# Side-chain changes in a minibinder against a DUF1499 protein

The target was a bacterial DUF1499 domain-containing protein.

Target sequence: MGACPAAPKCVSSDENRPAHKVSPFEIVVPAAEAWRIVRSLVSDLPRTQIVTATSDYIHAECSSRIFGFIDDLELHLRASQGIIAVRSVARLGYSDLGVNRRRVERLRALLRGRGVIK

Starting binder: FSKLIRELIRSGFAAVDKAKSDKKAYEELLKTFEKLLKEMEETEADEDDITEVRRMHSYLLSLQ

Backbone model:
């Protein structure tokens, strides 16, 4: 997954800068099972369309309800490390007012509720 | 959804163009967003919708 732009509109588990950093999802079930559940949850997110999905990568476009801001959500299964890496970034504007961080943390809560991650 | 929100959705690029080229129109658009935000907070609108309107308001401010 690519690096975050400098603007405060992107979070990634691959980032080290605190303004952009989120924790990766730490898997507690077999990786293939986690991935299947992750793909299902992402496809069920409101206004979310998966545009690319492979055995270890998902790119989804997340639309806002009123004005149609598009944010990009990316997930990468890193089975050898026992994690799913995540990146969420706004296309327009300078600041996303924390929308992308909240998206990642809402997904974390869903995955935790399913017993898939720590 | 108020009539104003629907108009802004349909005229999004036009509203941005007006902000760049017409100071009075830009100020009126900003006032409209401020009024919309007050109404949304008073009627306890969905927090995600309030955030989205704030996000658009912030974007418009950055253009001037």
């Amino acid at each position: 997954m690519g690096a975050c732009p400098a603007a405060p509109k992107c979070v990634s588990s691959d980032e080290n800068r605190p303004a952009h950093k989120v924790s990766p999802f730490e898997i507690v079930v077999p990786a293939a099972e986690a991935w299947r559940i992750v793909r299902s949850l992402v496809s069920d997110l409101p206004r979310t369309q998966i545009v690319t999905a492979t055995s270890d990568y998902i790119h989804a476009e997340c639309s806002s309800r009123i004005f149609g801001f598009i944010d990009d959500l990316e997930l990468h299964l890193r089975a050898s490390q026992g994690i799913i890496a995540v990146r969420s970034v706004a296309r327009l504007g300078y600041s996303d007012l924390g929308v992308n961080r909240r998206r990642v943390e809402r997904l974390r809560a869903l995955l935790r509720g399913r017993g898939v991650i720590k | 959804f108020s009539k104003l929100i629907r108009e802004l959705i349909r005229s999004g690029f036009a509203a941005v163009d007006k902000a760049k080229s017409d100071k009075k129109a830009y100020e009126e658009l900003l006032k409209t967003f401020e009024k919309l935000l007050k109404e949304m907070e008073e009627t306890e609108a969905d927090e995600d919708d309030i955030t989205e309107v704030r996000r658009m308001h912030s974007y418009l401010l950055s253009l001037q």

All structures and outcomes were computational predictions, and none came from an experiment.

1. The first variant of the starting template combined F33->G in binder helix 2 with Y59->W in helix 3. F33 had rested against target F67, while Y59 had grazed target G93. The variant ranked worse. W59 reached target F69, L92 and G93, but G33 made no stable contact. The missing side chain at 33 may have cost more than tryptophan added.

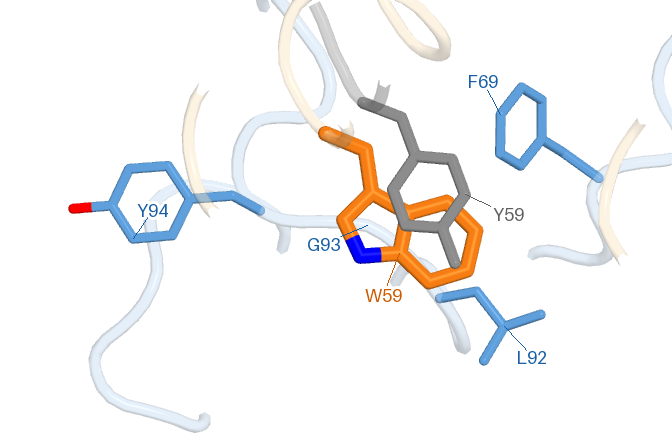
Y59->W near target F69, L92, G93 and Y94, with the old side chain gray, the new one orange and target residues blue. Only one of the repeated predictions is pictured each time, with dashes for its possible hydrogen bonds; the text counts only contacts that most of the models share.

2. I9->A in helix 1 was paired with R55->Y in helix 3. I9 had touched target I66 and F67, and R55 had lain against target F69 and D96 while forming a salt bridge with D71. The modelled interaction became much weaker. A9 retained only I66. Y55 kept F69 and hydrogen-bonded to the L92 backbone, but the salt bridge was gone. Both losses probably contributed.

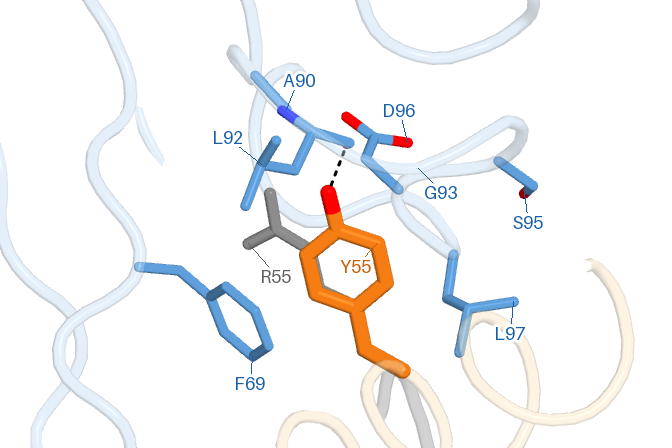
R55->Y among target F69, L92, D96 and L97.

3. F33->L altered a contact with target F67, and E52->D shortened a helix 3 residue that hydrogen-bonded to target S64 and the backbone of R65, I66 and F67. The pair was predicted to be beneficial and became the template. L33 still met F67, now joined by binder V53, and D52 kept the hydrogen bonds. A shorter carboxylate may fit this loop more snugly, although neither change was tested alone.

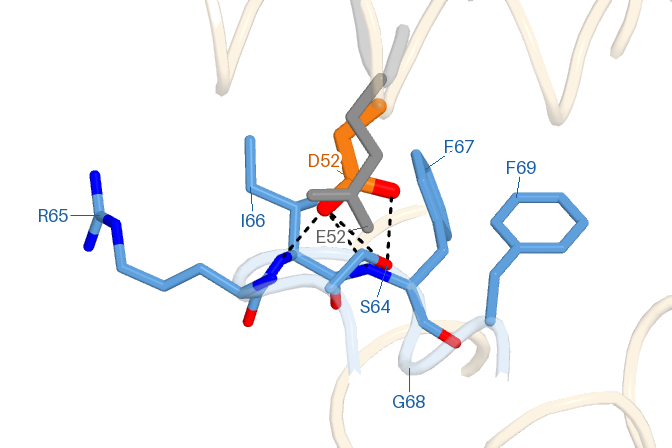
E52->D beside target S64 through F69.

4. D48->T and D49->E changed helix 3 residues that formed salt bridges with target R106 and R65, respectively. This variant ranked worse. E49 preserved its bridge, whereas T48 only brushed R65, and binder L33 lost target F67. Losing the charge pair with R106 was a plausible cause.

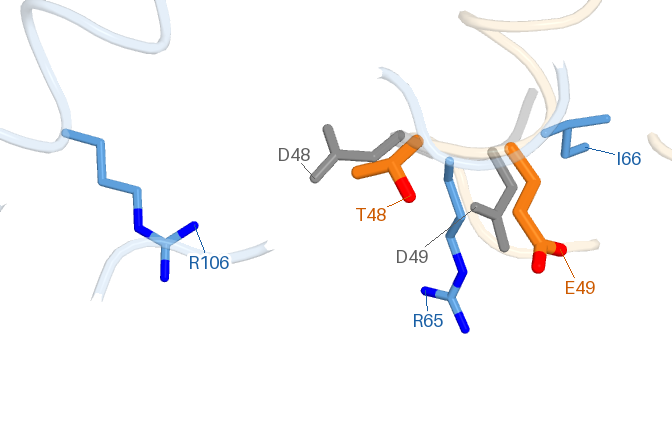
D48->T and D49->E with target R65, I66 and R106.

5. D52->G removed the side chain bonded to the target's S64–F67 stretch, and R55->K replaced the partner of target D71. The predicted effect was strongly deleterious. The binder could not be placed reliably, so new contacts could not be assigned. Lysine conserves the charge, making glycine, which lacks a side chain and destabilizes helices, the likelier culprit.

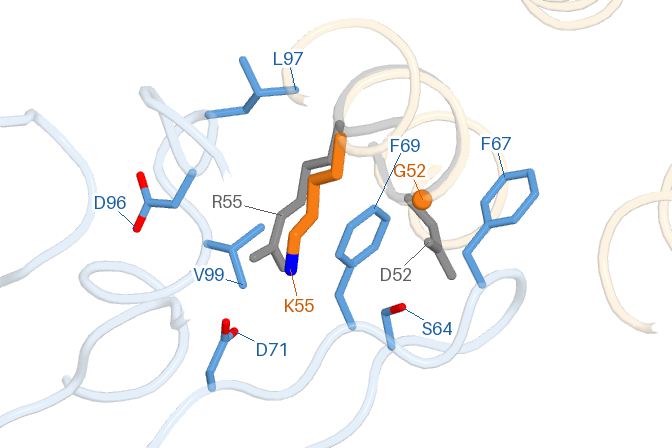
D52->G and R55->K near target S64, F67, F69 and D71.

6. D52->N exchanged the loop-binding carboxylate for an amide, while Y59->N removed a ring that touched target G93. The variant ranked far worse, and its binding position was uncertain. Asparagine is close to aspartate in size, which suggested that shape alone was insufficient at 52, though N59 may have shared the blame.

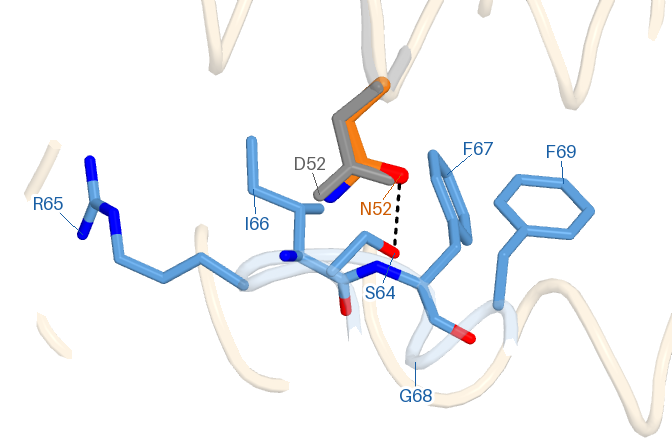
D52->N beside target S64 through F69.

7. F13->Q replaced a helix 1 ring lying against target F69 and L92. The modelled interaction grew stronger, and the change was carried forward. Q13 only skimmed target F67, but binder I5, I9 and V16 gained contacts with target I66, R65 and F67, respectively. Removing the bulky ring may have let helix 1 settle along the loop.

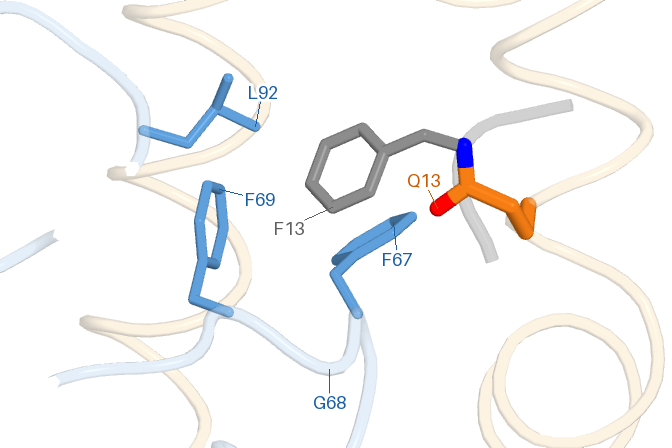
F13->Q near target F67, G68, F69 and L92.

8. D52->S shortened the residue bonded to the target loop, and Y59->H changed one now touching target L92. The variant fell far below the template, with no dependable model of the complex. Serine probably could not reproduce the carboxylate's hydrogen bonds, although the effect of H59 was not separated.

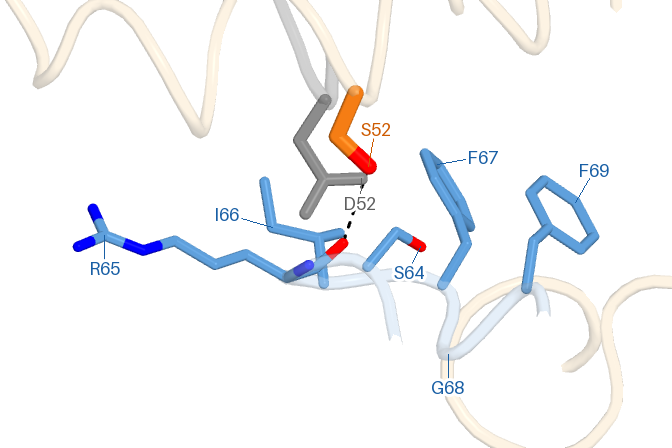
D52->S beside target S64 through F69.

9. T43->E in helix 2 and S58->Q in helix 3 changed residues with no persistent target contact. The variant ranked better and became the template. E43 remained off the interface, while Q58 hydrogen-bonded to the backbone of target S95 and binder R54 picked up target L97. Glutamine's longer reach may have helped, but a contribution from E43 could not be excluded.

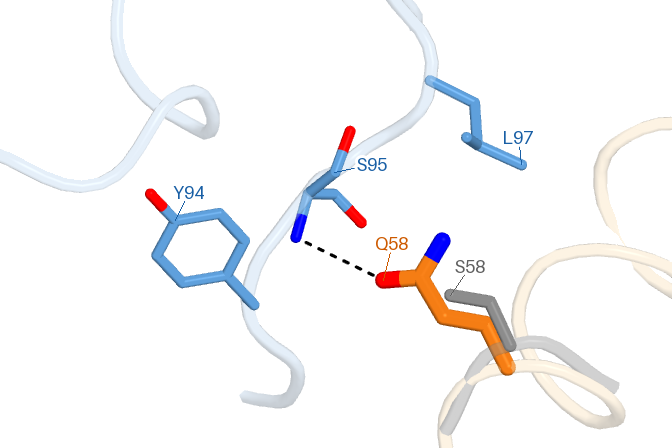
S58->Q near target Y94, S95 and L97.

10. F1->M at the N-terminus accompanied G12->A in helix 1, and neither old residue had touched the target consistently. The predicted interaction strengthened, so both were kept. M1 grazed target R65, A12 met F67, and binder Q13 gained a hydrogen bond to the I66 backbone, while binder I5 and L8 lost their contacts. Alanine may have stabilized the helix while adding a small nonpolar surface.

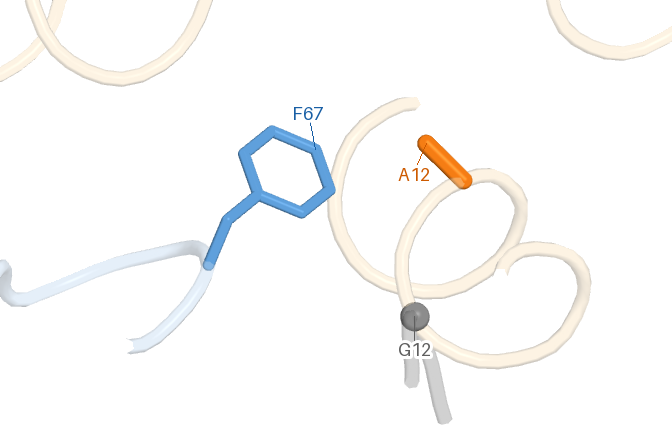
G12->A beside target F67, with the old binder superimposed on the new pose.

11. Q13->M and D52->Y replaced residues that both hydrogen-bonded to the backbone of the target loop. The combination was predicted to be highly deleterious. M13 touched target F67, and Y52 lay against S64, I66, F69 and V99, but neither retained those bonds. Added nonpolar contact apparently could not replace them.

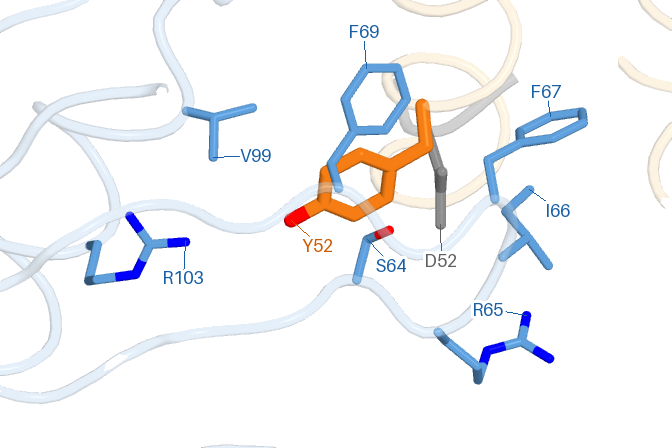
D52->Y among target S64, I66, F69 and V99.

12. D49->E lengthened the partner of target R65, and D52->S changed the residue bonded to S64 and the adjoining backbone. The variant ranked much worse. E49 kept its salt bridge and binder D46 formed another with R65, but S52 bonded only to the R65 backbone. The thinned network at 52 was the more likely cause, consistent with variant 8.

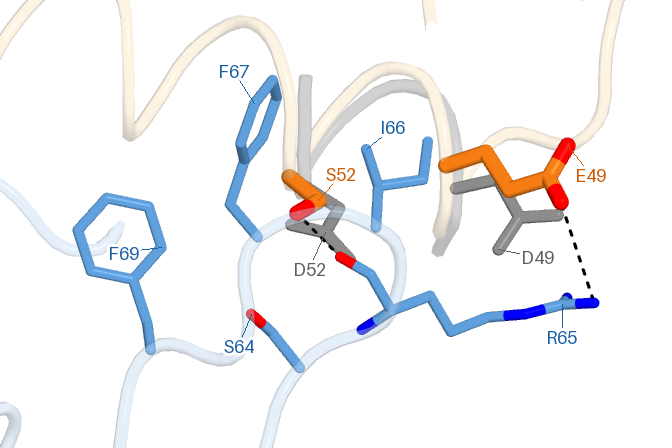
D49->E and D52->S with target S64, R65, I66, F67 and F69.

13. D48->A and R55->M removed the charges paired with target R106 and D71. The modelled interaction weakened. A48 had no lasting contact, while M55 lay against target F69, D96 and L97. Methionine seemed to substitute for arginine's nonpolar stem but not its charge, although the cost could not be divided between the lost bridges.

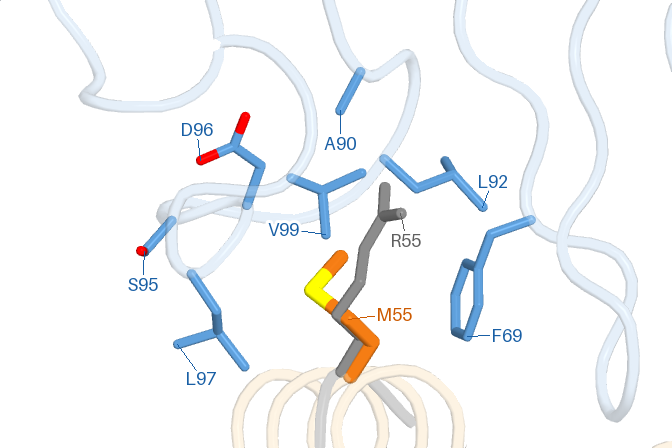
R55->M among target F69, D96, L97 and V99.

14. Q13->E and D52->M changed the partners of the target I66 backbone, with D52 also serving its neighbors. The variant ranked worse. E13 bonded to the target F67 backbone instead, and M52 touched S64 and V99 without hydrogen bonding, which probably explained the decline. The contacts did not clearly show why it was milder than with other replacements of D52.

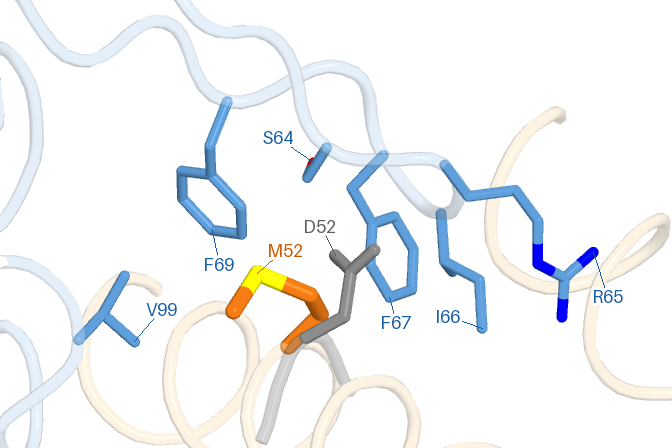
D52->M near target S64, I66, F67 and V99.

15. D49->I replaced the residue bridged to target R65, and R54->E reversed the charge of one resting on target L97. The predicted effect was deleterious. I49 still touched R65 and I66 but could not form a salt bridge, E54 hardly reached L97, and binder D48 lost its bridge to R106. Weaker charge pairing probably contributed.

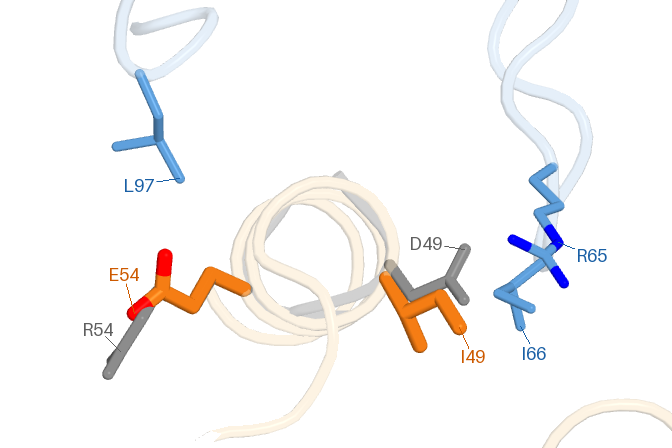
D49->I and R54->E with target R65, I66 and L97.

16. D49->S and D52->T put hydroxyl side chains in place of the carboxylates engaging target R65 and the S64–F67 stretch. The modelled interaction was far weaker. S49 made only glancing contact, and T52 touched target S64, F67 and F69 without hydrogen bonds. A new bridge from binder D46 to R65 apparently did not compensate.

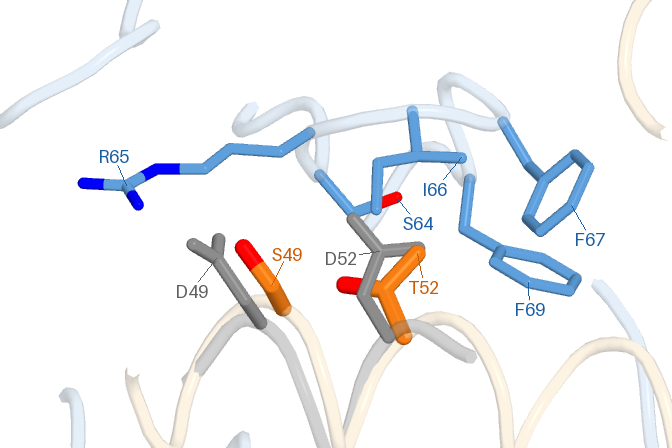
D49->S and D52->T with target S64, R65, I66, F67 and F69.

Variant 10 was the best overall, carrying F1->M, G12->A, F13->Q, F33->L, T43->E, E52->D and S58->Q. It ranked far better than the starting binder, and its interface was predicted with confidence.

Final binder: MSKLIRELIRSAQAAVDKAKSDKKAYEELLKTLEKLLKEMEEEEADEDDITDVRRMHQYLLSLQ

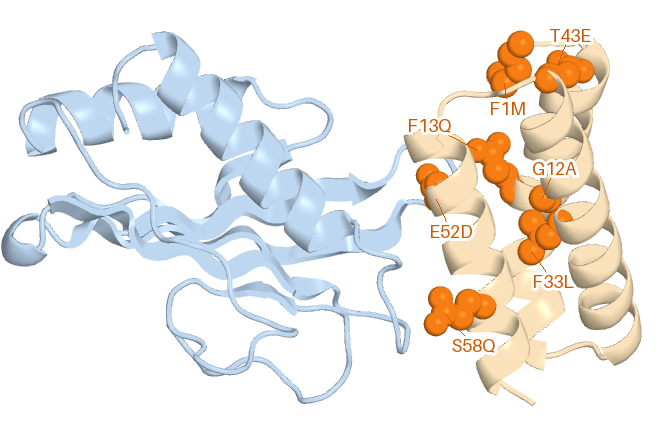
The final complex, with the target pale blue, the binder pale orange and side chains that differ from the start as orange spheres.

The predictions favored a binder that gripped the target's S64–F67 stretch with both hydrogen bonds and nonpolar contacts. Central to this was a carboxylate at binder position 52, with aspartate in the best design, bonding to S64 and the loop backbone. Binder I9, A12, V16, L33, V53 and M56 supplied nonpolar surface around target I66, F67 and F69, and glutamine was preferred to phenylalanine at 13.

Around this core, the predictions favored acidic residues at binder 48 and 49 for target R106 and R65, and arginine at 55 for D71. At the edge, binder T51 and R54 met target L97, and Q58 reached the S95 backbone. The changes to avoid were uncharged residues at 52, loss of the salt bridges, and truncation at 9 or 33, although each was tested only alongside another change.